Biochemist: The target is phosphoglycerate mutase from Pseudomonadota: MPAQKILVIRHAEKPEHHVTAGVDESGQPDSKSLTPRGWQRAGALVQFFAPGDHDPPPPLKRPKYLFAAYADPASDDDSKRPRQTIEPLAAHLGPASSIDDSCRKDELQKVIGKAMSADGTVLIAWEHKRIPPLAHLLVPEGEPVPNWPDDRFDMVWIFDWVGGAWHLTQVPQLLLAGDRAEPIV

The starting minibinder is: DDTEVDIPRAGKYTSIVRLKNPPPESEEVAHNLYTLAMLILFDPDAVKHTTTTDDDGNTIVTVVINGLELTFTYKPDNTIEVDVDVLEFLKAVR

All structures and outcomes here are computed predictions, not measurements.

Would a binder carrying H31R and L39E outcompete the starting design?

Structural biologist: No, it is predicted to lose badly. In the binder's helix, H31 hydrogen-bonds to target Q4 and W161, while L39 rests against target G113. The variant has no reliable placement, and neither edit can be blamed alone.

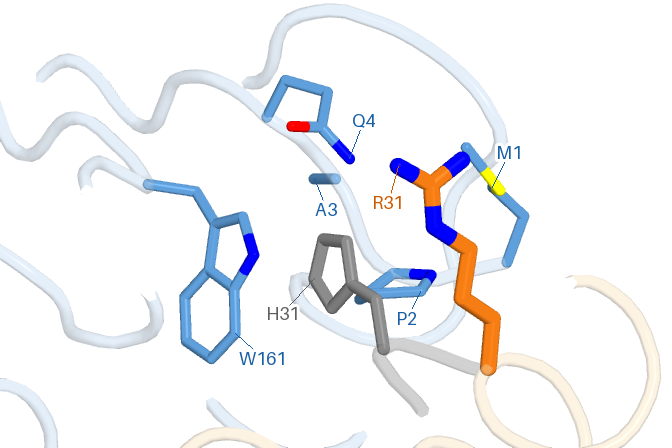
H31R near target M1, P2, A3, Q4 and W161, with the old side chain gray, the new orange and the target blue. Here and below, any dashes link polar atoms that lie close in one sampled model; a bond that most other predictions lack is treated as absent in the text.

Biochemist: Does H31R alone favour binding or disfavour it?

Structural biologist: The prediction disfavours it. Arginine still lies against target P2 and W161, but trades histidine's hydrogen bonds for ones to the A3 and M116 backbone, apparently a poor exchange in this design.

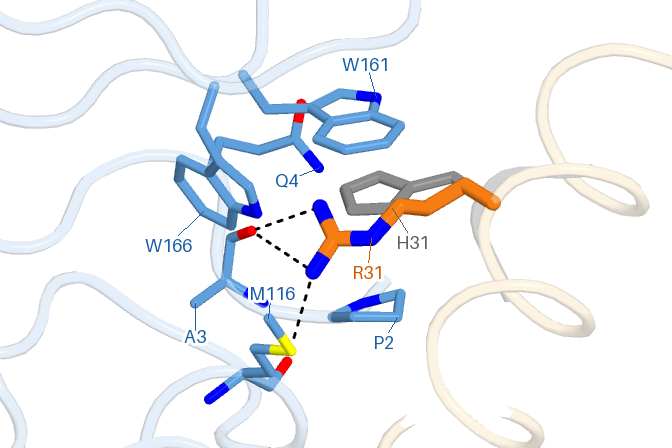
H31R near target P2, A3, Q4, M116 and W161.

Biochemist: How does P8L look?

Structural biologist: Very promising: predicted binding improves greatly. In the binder's first strand, leucine keeps proline's contact with target W161 and also reaches G164, probably covering more surface. This becomes the parent, the design we edit next.

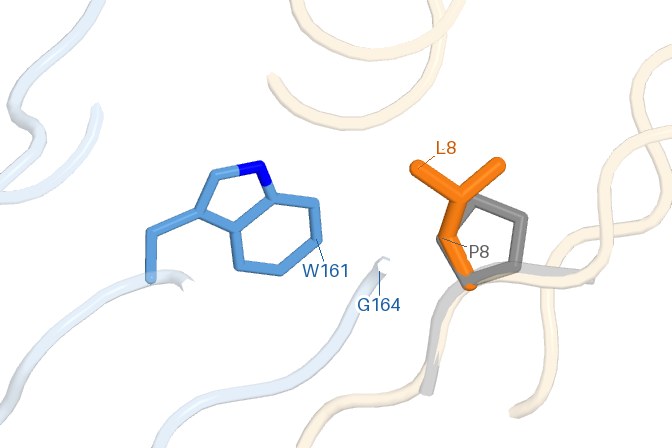
P8L beside target W161 and G164.

Biochemist: Would K12L with E28F outcompete the parent?

Structural biologist: No, a heavy loss is expected. The parent's loop residue K12 grazes target E141, and its helical E28 touches target M1. With both turned hydrophobic, no dependable complex emerges to show why.

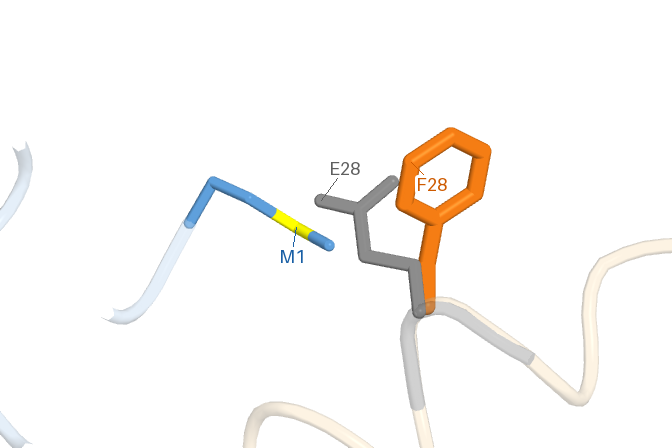
E28F overlaid on the parent's pose, beside target M1.

Biochemist: Does K12H with D43Q favour binding?

Structural biologist: It strongly disfavours predicted binding. H12 settles against target E141, but Q43 loses the salt bridge to target K114. Hydrogen bonds also vanish from binder G11 to target L137 and L138, and from binder Y34 to target W166. Either edit could be responsible.

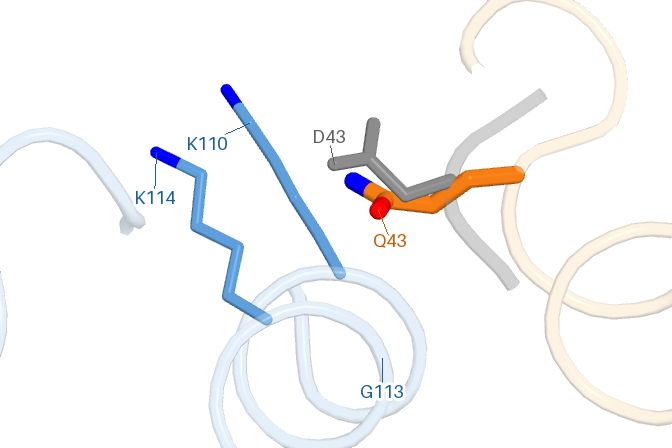
D43Q near target K110, G113 and K114.

Biochemist: How does H31R look now that the parent has L8?

Structural biologist: Unremarkable, with modelled binding about unchanged. Arginine gains target M1 and a hydrogen bond to the A3 backbone, perhaps offsetting the loss of histidine's bonds and of contacts from binder L8 and T35 to target G164 and M116.

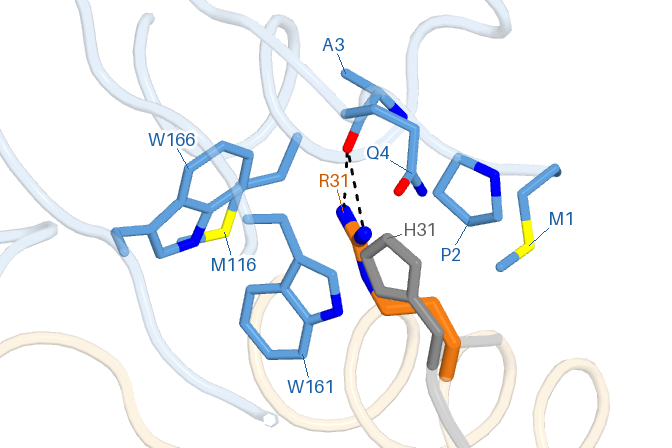
H31R among target M1, P2, A3, Q4 and W161.

Biochemist: Would D6Y with H31R outcompete the parent?

Structural biologist: Yes, it is predicted to, and both edits carry forward. R31 hydrogen-bonds to the target backbone at A3 and M116, and binder E28 does so at M1. Since H31R alone is neutral here, D6Y seems to help, at least alongside arginine. Its contacts don't explain how: neither residue at this strand position steadily touches the target.

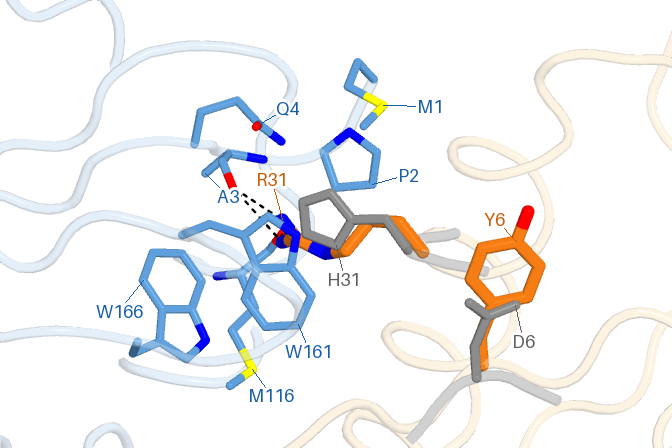
H31R and D6Y, with target M1, P2, A3, M116 and W161.

Biochemist: Does F42I favour binding or disfavour it?

Structural biologist: It sharply disfavours it in the prediction. From the helix, phenylalanine spans target Q109, I112 and G113. Isoleucine misses I112, and binder M38 parts from target M116, suggesting that the ring's reach matters.

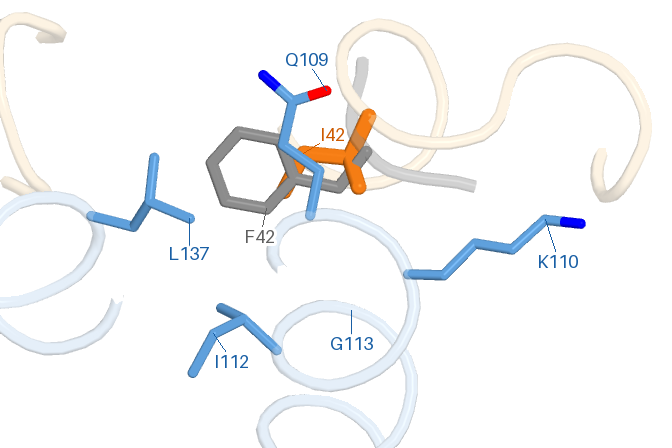
F42I facing target Q109, I112, G113 and L137.

Biochemist: How does L39E look by itself?

Structural biologist: Predicted binding hardly changes. Glutamate gives up contact with target G113 for a hydrogen bond to S117, while the binder's bonds to the target's M1 and M116 backbone disappear. The trade appears even, and the parent stays.

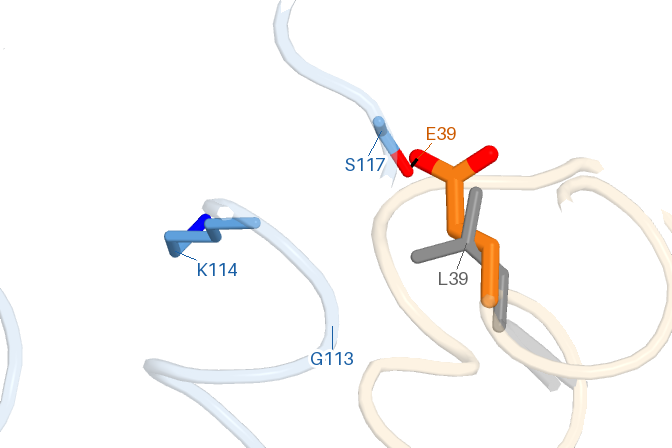
L39E near target G113, K114 and S117.

Biochemist: Would L8D with N32I beat the parent?

Structural biologist: No, it is expected to fall far behind. Binder L8 lies on target W161 and G164, and binder N32 on target P2, but the variant finds no convincing fit. A charge against tryptophan may be costly, though this round doesn't separate the edits.

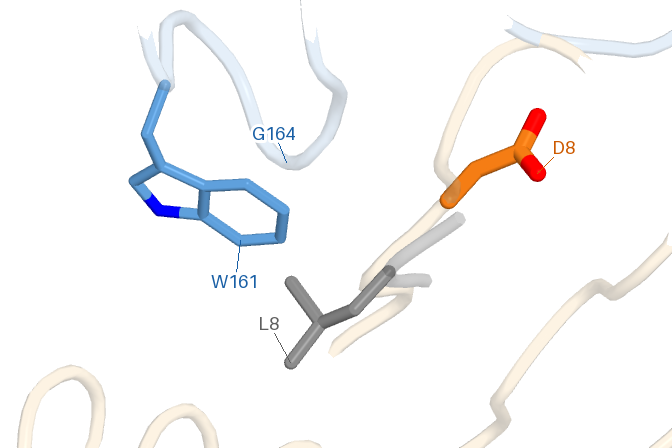
L8D overlaid on the parent's pose, beside target W161 and G164.

Biochemist: Does N32E favour binding or disfavour it?

Structural biologist: Neither, the prediction suggests. Both side chains touch target P2 from the helix, so that contact seems to tolerate a charge. The bonds to the target's M1 and M116 backbone go without evident cost. We keep N32.

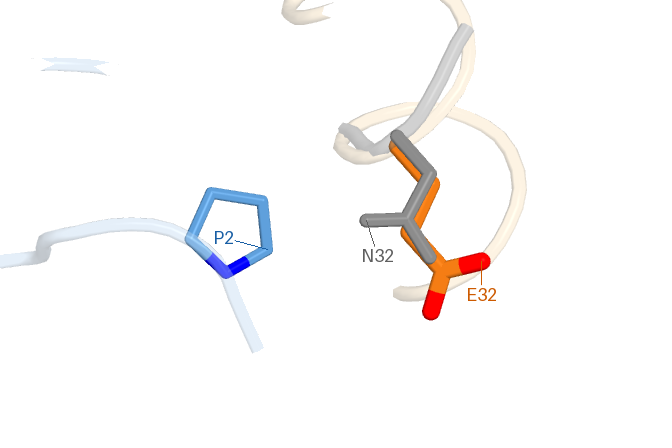
N32E beside target P2.

Biochemist: How does G11L look?

Structural biologist: Very poor; computed binding deteriorates steeply. This loop glycine makes backbone hydrogen bonds with target L137, L138, V139 and E141, whereas the leucine variant cannot be placed with confidence. Having no side chain probably lets the loop nestle close.

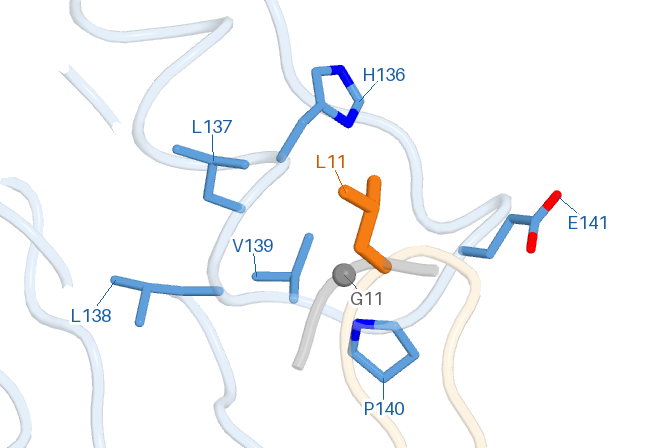
G11L by the target stretch from H136 to E141.

Biochemist: Would G11K outcompete the parent?

Structural biologist: No, it is predicted to lose. Lysine leans on target L137 and keeps the backbone bonds to V139 and E141, but forfeits those to L137 and L138. Again, a side chain seems to get in the way.

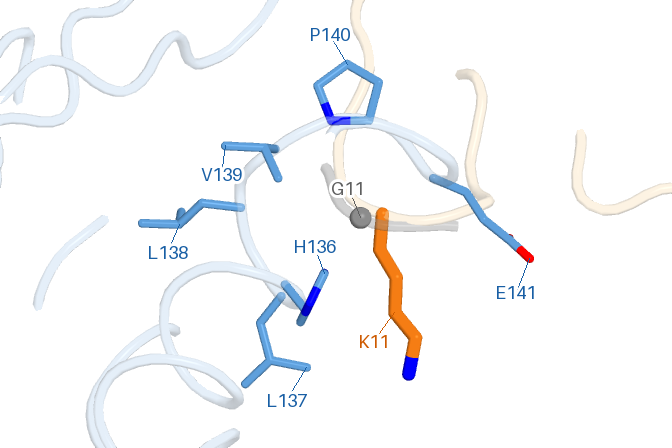
G11K near target L137, L138, V139 and E141.

Biochemist: Does E28K help binding or hinder it?

Structural biologist: Neither, as modelled. Lysine still touches target M1, without the hydrogen bond to its backbone. Charge appears to matter little here, and the parent stands.

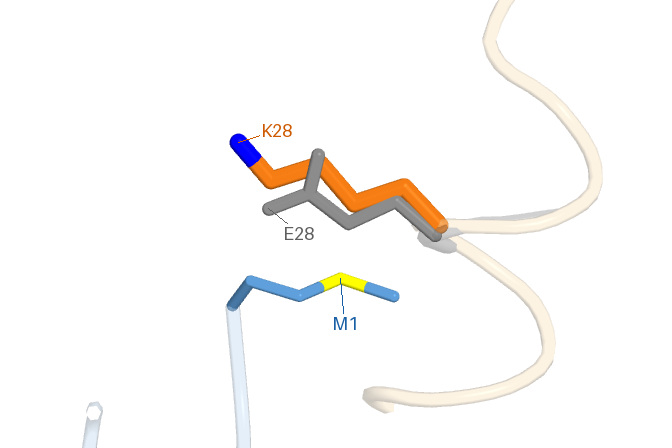
E28K beside target M1.

Biochemist: How does I7K with T35M look?

Structural biologist: Poor; predicted binding weakens. Strand position 7 only brushes target G164 either way. In the helix, M35 adds target M116 to threonine's contacts with P2 and S117, but binder N32 leaves P2 and the bonds to the target's M1 and M116 backbone break. Methionine may crowd its neighbours, though I7K could also contribute.

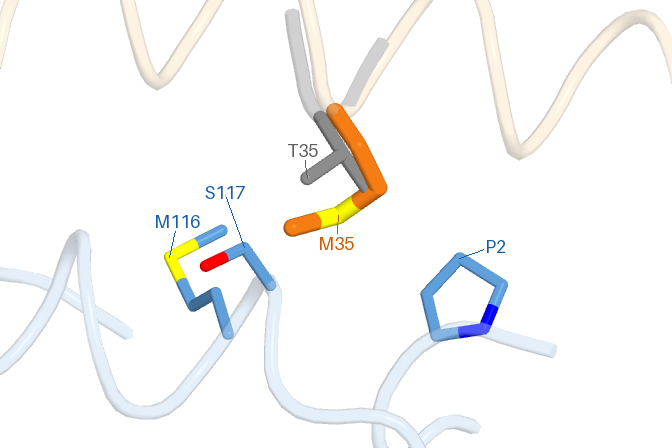
T35M among target P2, M116 and S117.

Biochemist: Would S15I outcompete the parent?

Structural biologist: Plausibly not; the predictions look evenly matched, so serine stays. Neither residue at this position in the second strand makes lasting contact with the target, which may be why.

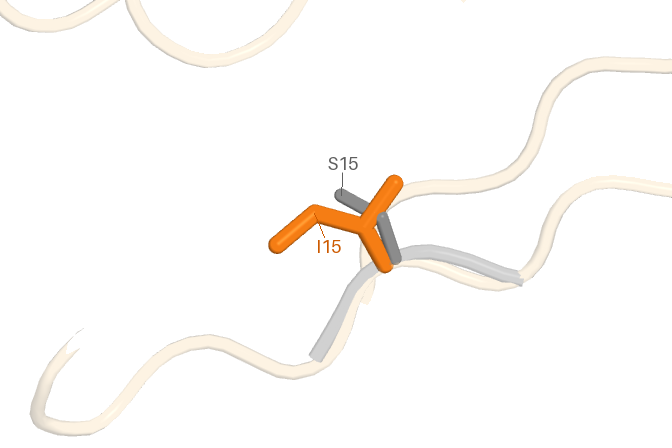
S15I, with no target residue close enough to draw.

Biochemist: Does L8M with A10K favour binding?

Structural biologist: The prediction heavily disfavours it, with no trustworthy bound arrangement. In the parent, L8 covers target W161 and G164, while A10 skims target M116, L137 and L138. Lysine may be too large and charged for that hydrophobic patch, but L8M could share the blame.

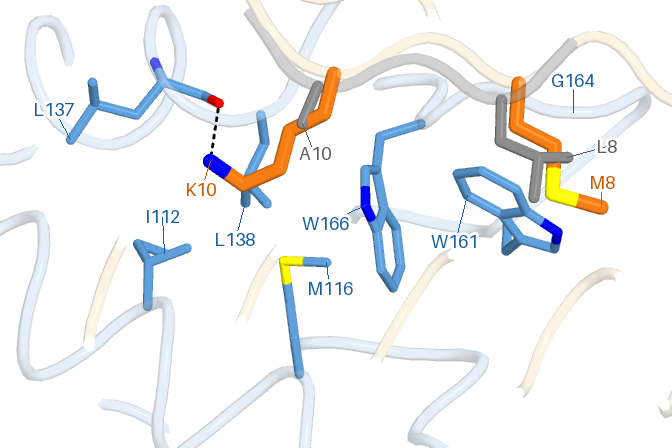
A10K and L8M near target M116, L137, L138, W161 and G164.

Biochemist: Which design comes out best overall?

Structural biologist: The one carrying D6Y, P8L and H31R, predicted to bind far better than the start, with a confidently modelled interface: DDTEVYILRAGKYTSIVRLKNPPPESEEVARNLYTLAMLILFDPDAVKHTTTTDDDGNTIVTVVINGLELTFTYKPDNTIEVDVDVLEFLKAVR

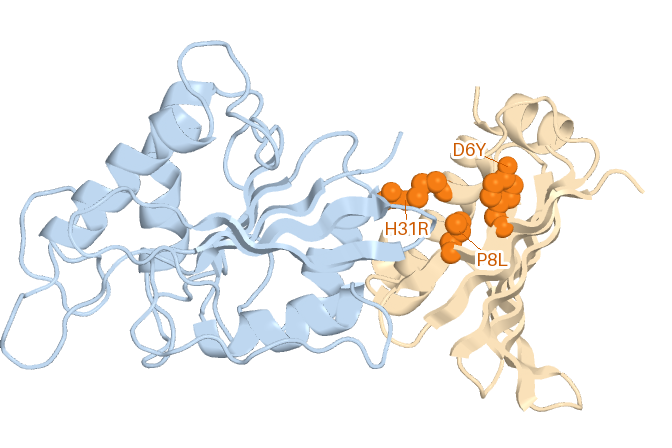
The final complex, with the target pale blue, the binder pale orange and side chains that differ from the start as orange spheres.

Biochemist: What does this target want from a binder?

Structural biologist: The predictions favour leucine at binder position 8 against target W161 and G164, glycine at 11 for backbone bonding along target L137 to E141, and phenylalanine at 42 reaching target I112. Arginine at 31, by the target's N-terminus, comes out ahead only when paired with tyrosine at 6. Binder positions 15, 28, 32 and 39 tolerate the single edits tried.

They argue against a bulky side chain at 11 or a smaller one at 42. Less certainly, because the evidence comes from paired edits, they favour keeping charge away from 8 and 10, threonine at 35, and aspartate at 43 near the target's K110 and K114.